# Varying a minibinder against an SMI1/KNR4 family protein

The starting design was a 63-residue minibinder set against helices and loops of an SMI1/KNR4 family protein from Actinomycetes. Every structure and binding outcome here was computed, and none was measured.

Target sequence: MQESTATHDIAVIAAVLGIEPRERPPVDWAAAAAELGAEIPADFRALIDAIGPGRIGHDTLLLAPYATPNYDQLGTQRERTAALATIWADEADYDDPEFISKPAIFDEPGVRPIVWGASGLGFYLWWIARDGTDPSTWGTALEQSRGGAWEFHTGTATSILRGALTGELDTFYMDSLRDAEQHHFTPAT

Starting design: MTRREAIVRRVAKHPSPRYITYDDYEWLKEDGYKFAQKDGELIKVSKDGNFPPDYDPDFELPR

In the binder's first helix, R3 and A6 rested on target Y94, while R10 formed a salt bridge with target D90. The following loop laid Y19 against target A83 and T86, and T21 against target I87, G147 and G148. From the second helix, Y22 and D24 hydrogen-bonded to target S145 and Y94, respectively. In the tail, L61 and P62 met target R146.

## Round 1: I to M at position 20

Binder I20, in the loop, only grazed target I87 and R146. With methionine, predicted binding came out far weaker than for the starting design, which was kept. The variant could not be placed reliably. Isoleucine's branched shape may support the loop.

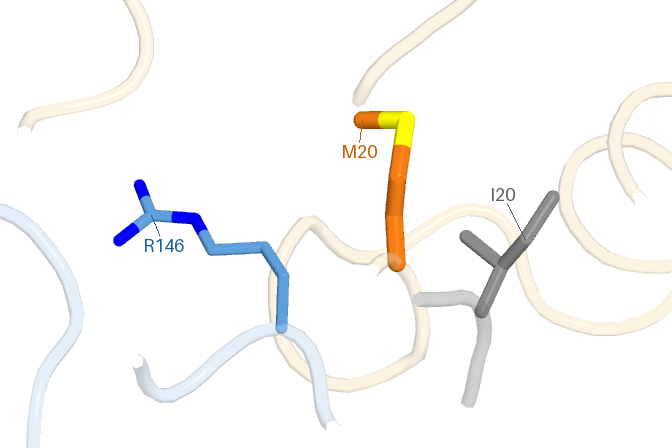
I to M at position 20 near target R146, with the old side chain gray, the new one orange and target residues blue. In every panel, a dashed line is a polar contact in that particular model; some don't hold up in repeat predictions, and the text doesn't count them.

## Round 2: D to N at position 23

Binder D23, in the second helix, made slight contact with target G148. Asparagine was predicted to make a better binder, and it was carried forward. N23 hydrogen-bonded to the backbone of target G148. An amide can donate a hydrogen bond where a carboxylate cannot, which plausibly explains the gain.

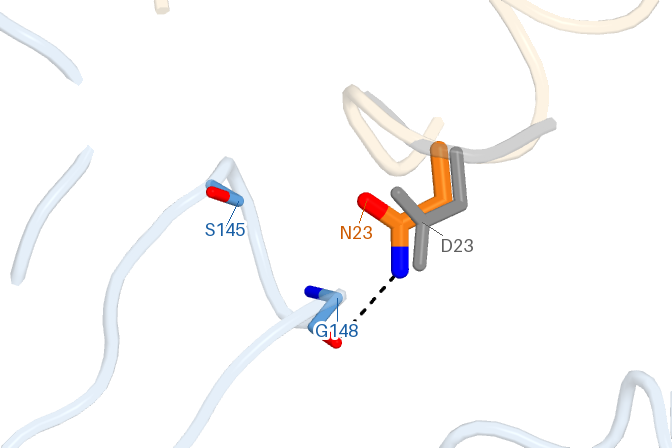
D to N at position 23, with target S145 and G148.

## Round 3: R to D at position 18

In the best design so far, loop residue R18 formed a salt bridge with target E79 and a backbone hydrogen bond to target R80. Carrying aspartate, the binder was expected to bind better, so D18 joined N23. The backbone bond survived and the salt bridge disappeared. A short acidic side chain may sit more comfortably near target R80 and R146, although no new contact confirmed this.

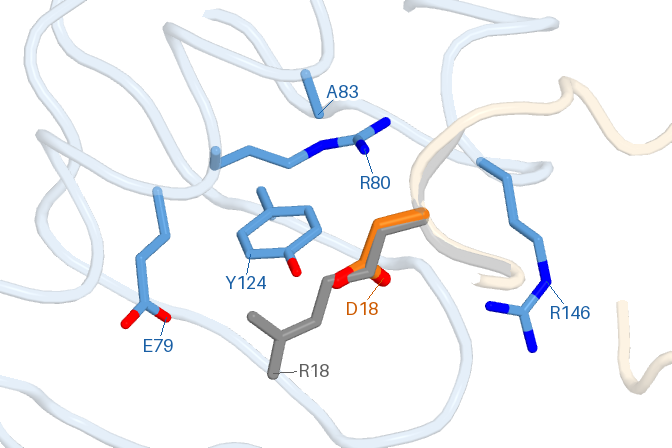
R to D at position 18, with target E79, R80, Y124 and R146.

## Round 4: Y to R at position 19 and Y to A at position 22

Binder Y19 lay against target A83 and T86, while Y22 rested on target S145 and shared a backbone hydrogen bond with it. Together, the substitutions sharply reduced predicted binding and were dropped. No dependable arrangement of the complex emerged. Losing either aromatic ring could have been responsible.

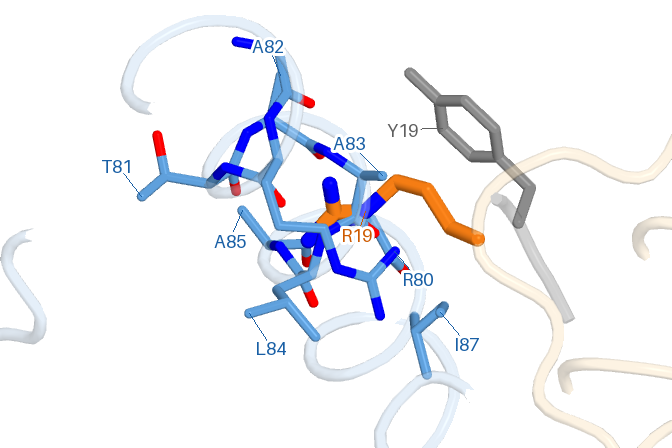
Y to R at position 19, overlaid on the earlier design's pose, with target residues E79 through I87.

## Round 5: D to E at position 18

Binder D18 held target R80 through a backbone hydrogen bond. Versus the best design so far, the glutamate variant was predicted to be much the weaker binder, and D18 stayed.

E18 kept that bond, added salt bridges with target R80 and R146, and hydrogen-bonded to target Y124. Elsewhere, binder N23 and R63 lost their hydrogen bonds to target G148 and S145. The longer side chain may have shifted the binder, so new local contacts need to be weighed against the whole interface.

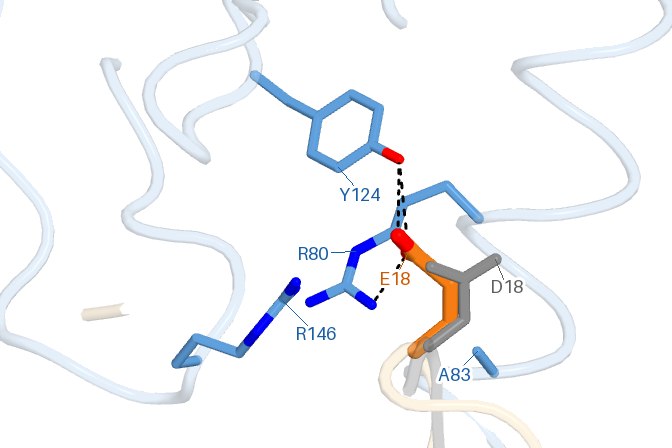
D to E at position 18, with target R80, Y124 and R146.

## Round 6: Y to Q at position 19

Binder Y19 covered A83 and T86 on a target helix. Glutamine was computed to strongly disfavor complex formation and was set aside. The binder's position became uncertain. This substitution came alone, suggesting that a flexible polar side chain cannot replace the ring's broad surface.

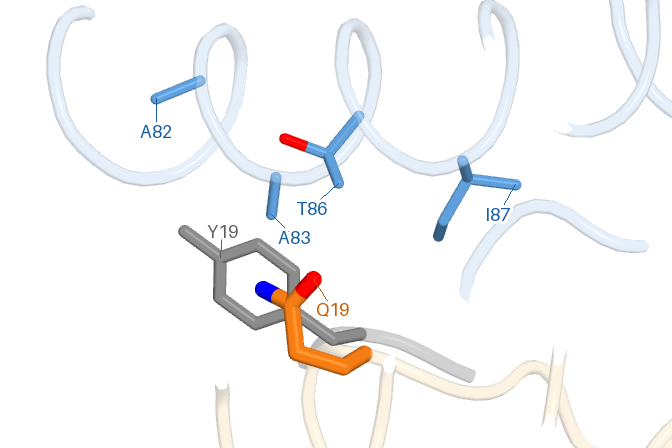
Y to Q at position 19, overlaid on the earlier design's pose, with target A82, A83, T86 and I87.

## Round 7: I to V at position 20 and L to F at position 61

Binder I20 brushed target I87 and R146, and binder L61 leaned on that same arginine. With both substitutions, modelled binding came out far weaker than for the best design so far, and neither was kept. There was no trustworthy structure to interpret, and the two effects could not be separated.

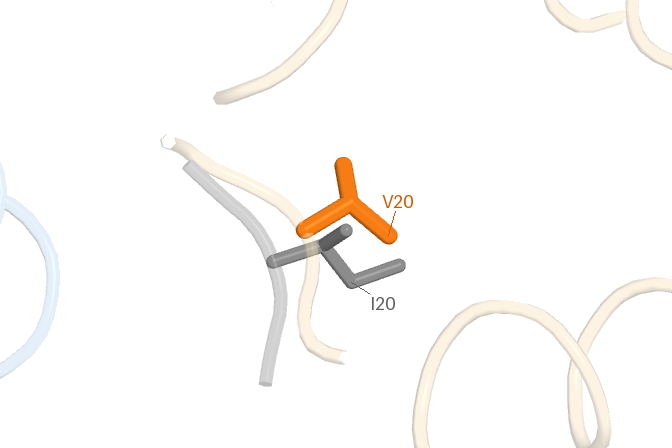
I to V at position 20, with no target residue near enough to draw.

## Round 8: Y to R at position 19 and L to R at position 61

Binder Y19 sat on target A83 and T86, and L61 on target R146. The pair was predicted to leave a much poorer binder and was discarded. Its placement was unresolved. Lost packing or added positive charge near the target's arginines could have contributed.

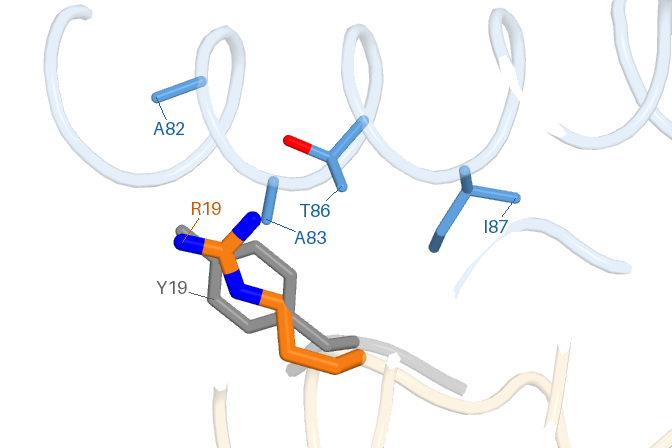
Y to R at position 19, overlaid on the earlier design's pose, with target A82, A83, T86 and I87.

## Round 9: R to F at position 3 and T to Y at position 21

Binder R3 lay against target Y94 and F99, while T21 nestled among target I87, R146, G147 and G148. Carrying both substitutions, the binder was expected to bind worse than the best design so far, which was retained.

F3 kept the old packing and added a backbone hydrogen bond to target D95, which binder M1 and T2 also reached. Y21 hydrogen-bonded to target S101 but left G148. Meanwhile, binder Y22 lost its hold on target S145, and N23 its bond to target G148. Those losses may have outweighed the gains.

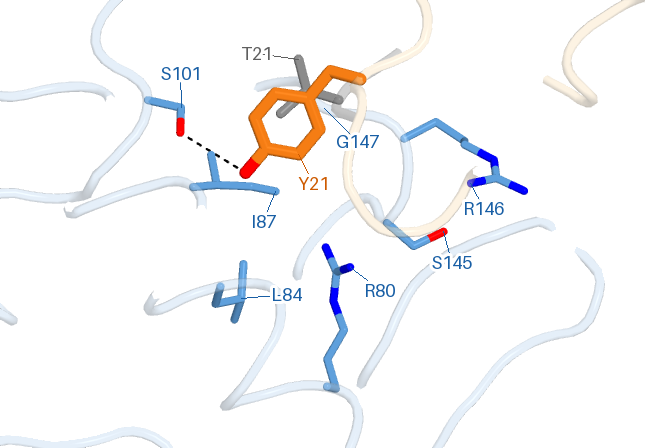
T to Y at position 21, with target I87, S101, S145, R146 and G147.

## Round 10: R to F at position 3 and N to S at position 23

Binder R3 touched target Y94 and F99, and N23 bonded to the backbone of target G148. In this binder, the pair greatly reduced computed binding and was not adopted. F3 again reached target D95, but S23 made no lasting contact, and binder R63 lost its bond to target S145. Serine may be too short to replace asparagine, though its effect was not isolated.

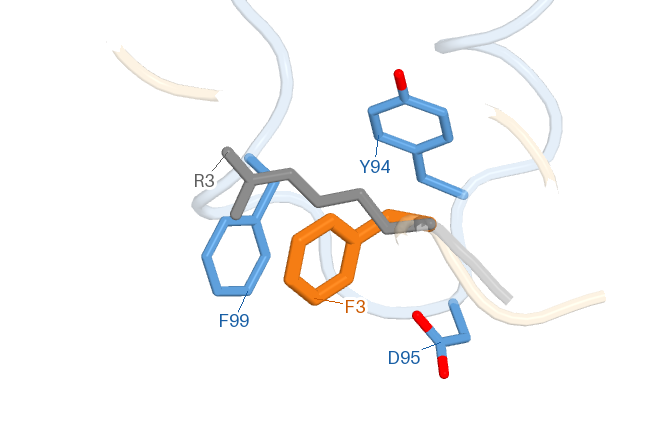
R to F at position 3, with target Y94, D95 and F99.

## Round 11: T to H at position 21

Binder T21 fitted between target I87 and the stretch from R146 to G148. The histidine variant was predicted to be a far weaker binder than the best design so far, so threonine remained. No binding position could be assigned with confidence. A rigid ring may be too bulky here.

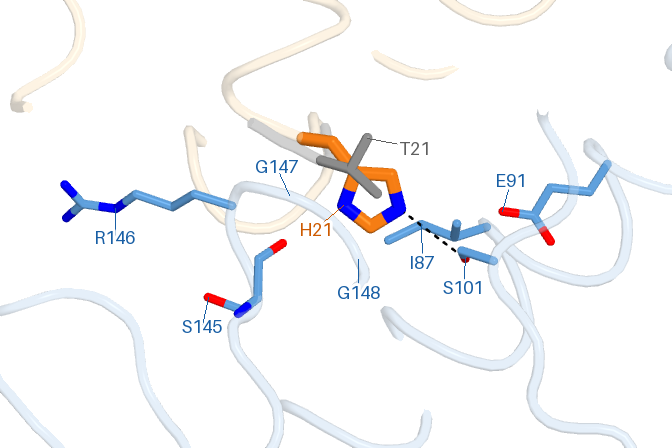
T to H at position 21, with target I87, E91, S101 and S145 through G148.

## Round 12: Y to L at position 19 and L to R at position 61

Binder Y19 contacted target A83 and T86, and L61 contacted target R146. In the calculations, the pair heavily disfavored complex formation and was rejected. The structure was too uncertain to explain why. Because both positions changed, leucine's own suitability at position 19 remained unknown.

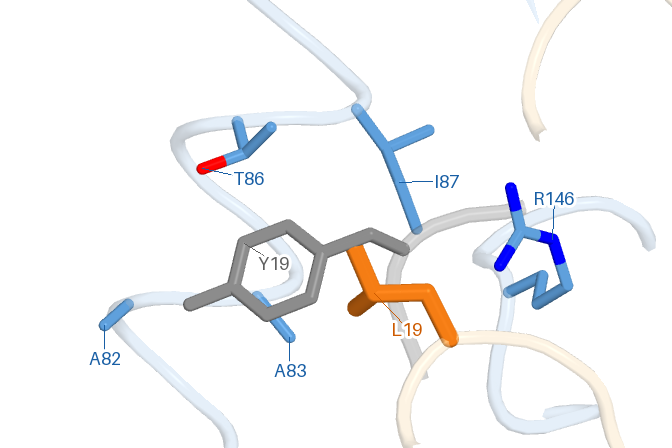
Y to L at position 19, with target A83, T86, I87 and R146.

## Round 13: I to L at position 20

Binder I20 had only glancing contact with target I87 and R146. With leucine, predicted binding came out much weaker, and isoleucine was kept.

L20 grazed the same residues, but its neighbors changed. Binder T21 left target G148, and Y22 gave up target S145, switching its backbone hydrogen bond to target R146. Like methionine, leucine lacks isoleucine's branch next to the backbone, which may help shape this loop.

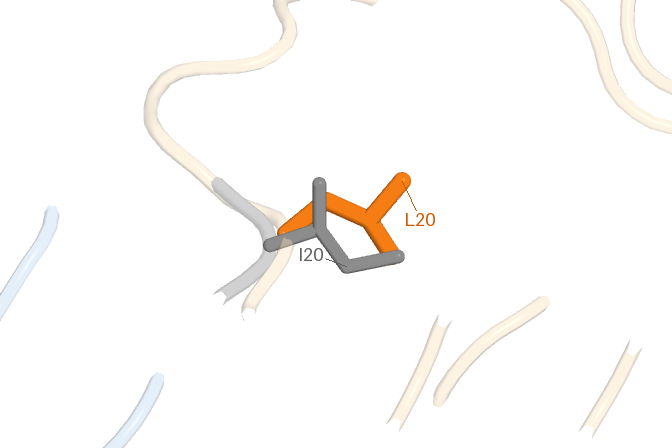
I to L at position 20, with no target residue near enough to draw.

## Round 14: Y to F at position 22

Binder Y22 pressed against target S145, with a hydrogen bond between their backbones. Phenylalanine was predicted to leave a far poorer binder and was dropped. F22 merely skimmed target R146, and binder R63 lost its bond to target S145. The missing hydroxyl may have helped position this region, but the contacts did not show how.

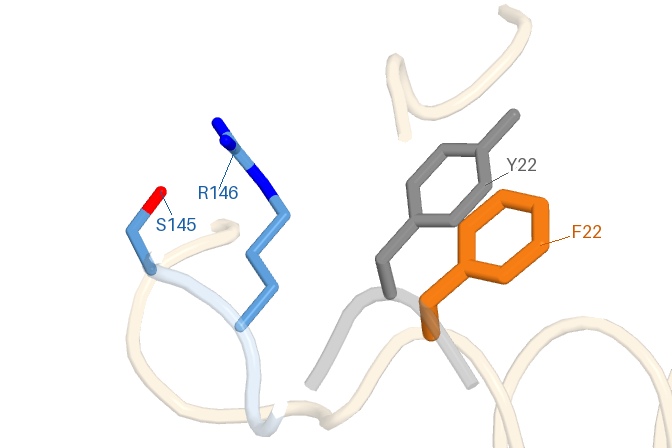
Y to F at position 22, with target S145 and R146.

## Round 15: T to W at position 21

Binder T21 touched target I87, R146, G147 and G148. Carrying tryptophan, the binder was expected to bind far worse, so T21 stayed. The variant had no reliable placement. Alongside histidine and tyrosine, this suggested that the site accommodates rings poorly.

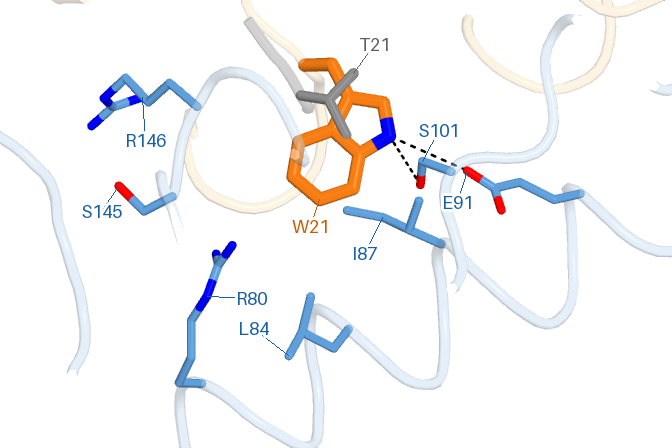
T to W at position 21, with target L84, I87, S101 and R146.

## Round 16: R to A at position 4 and D to R at position 31

Neither binder R4, in the first helix, nor D31, in the second, touched the target consistently. Together, the substitutions boosted predicted binding, and both were carried forward. A4 and R31 also lacked persistent target contacts, leaving the gain unexplained. An effect on the binder's helices or charge distribution is possible, and neither substitution can be credited alone.

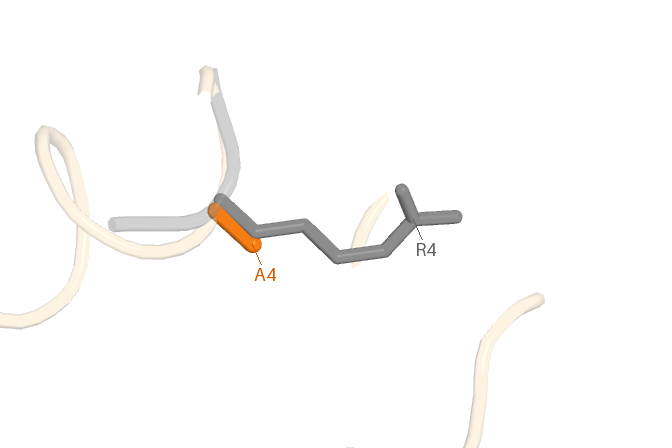
R to A at position 4, with no target residue near enough to draw.

## Round 17: W to I at position 27

Binder W27, in the second helix, lightly touched target F99. Versus the best design so far, the isoleucine variant was modelled as the weaker binder and was not kept. I27 made no sustained target contact, binder N23 stopped packing against target G148, and D24 lost its hydrogen bond to target Y94. The large ring may brace this helix.

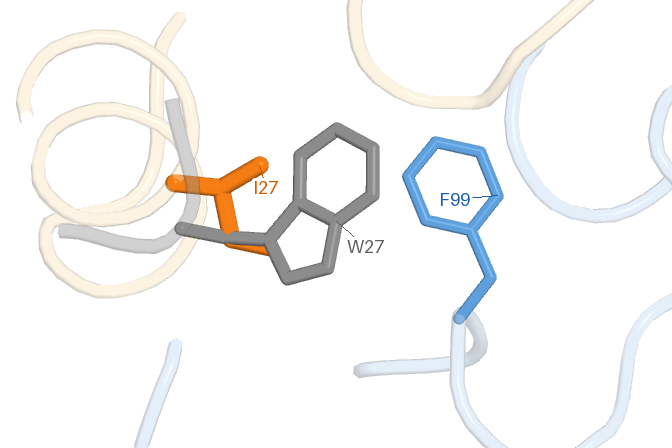
W to I at position 27, with target F99.

## What the target wants from a binder

The best design overall came from round 16 and differed from the start by A4, D18, N23 and R31. It was predicted to bind far better than the start, with a confidently modelled interface.

Final design: MTRAEAIVRRVAKHPSPDYITYNDYEWLKERGYKFAQKDGELIKVSKDGNFPPDYDPDFELPR

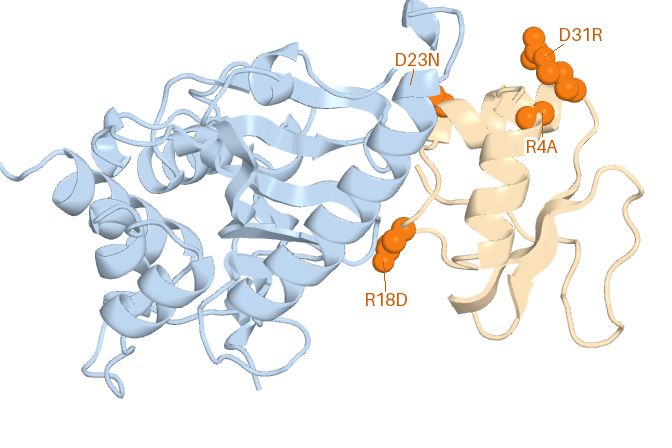
The final complex, with the target pale blue, the binder pale orange and side chains that differ from the start as orange spheres.

The predictions favor a closely fitted stretch at binder positions 18 to 23. They prefer a short aspartate at 18 near target R80, tyrosine at 19 over target A83 and T86, and isoleucine at 20, probably for loop shape. They also favor a compact threonine at 21 against target I87, tyrosine at 22 on target S145, and asparagine at 23 bonding to the backbone of target G148.

Around this stretch, the favored design kept R3 on target Y94 and F99, R10 paired with target D90, D24 bonded to target Y94, and its tail on target S145 and R146, though none of these positions was varied alone. The predictions argue against glutamate at 18, glutamine at 19, leucine or methionine at 20, rings at 21, losing the hydroxyl at 22, and shrinking W27 to isoleucine. Variants that added contacts while giving up those with target S145 and G148 were consistently predicted to fare worse.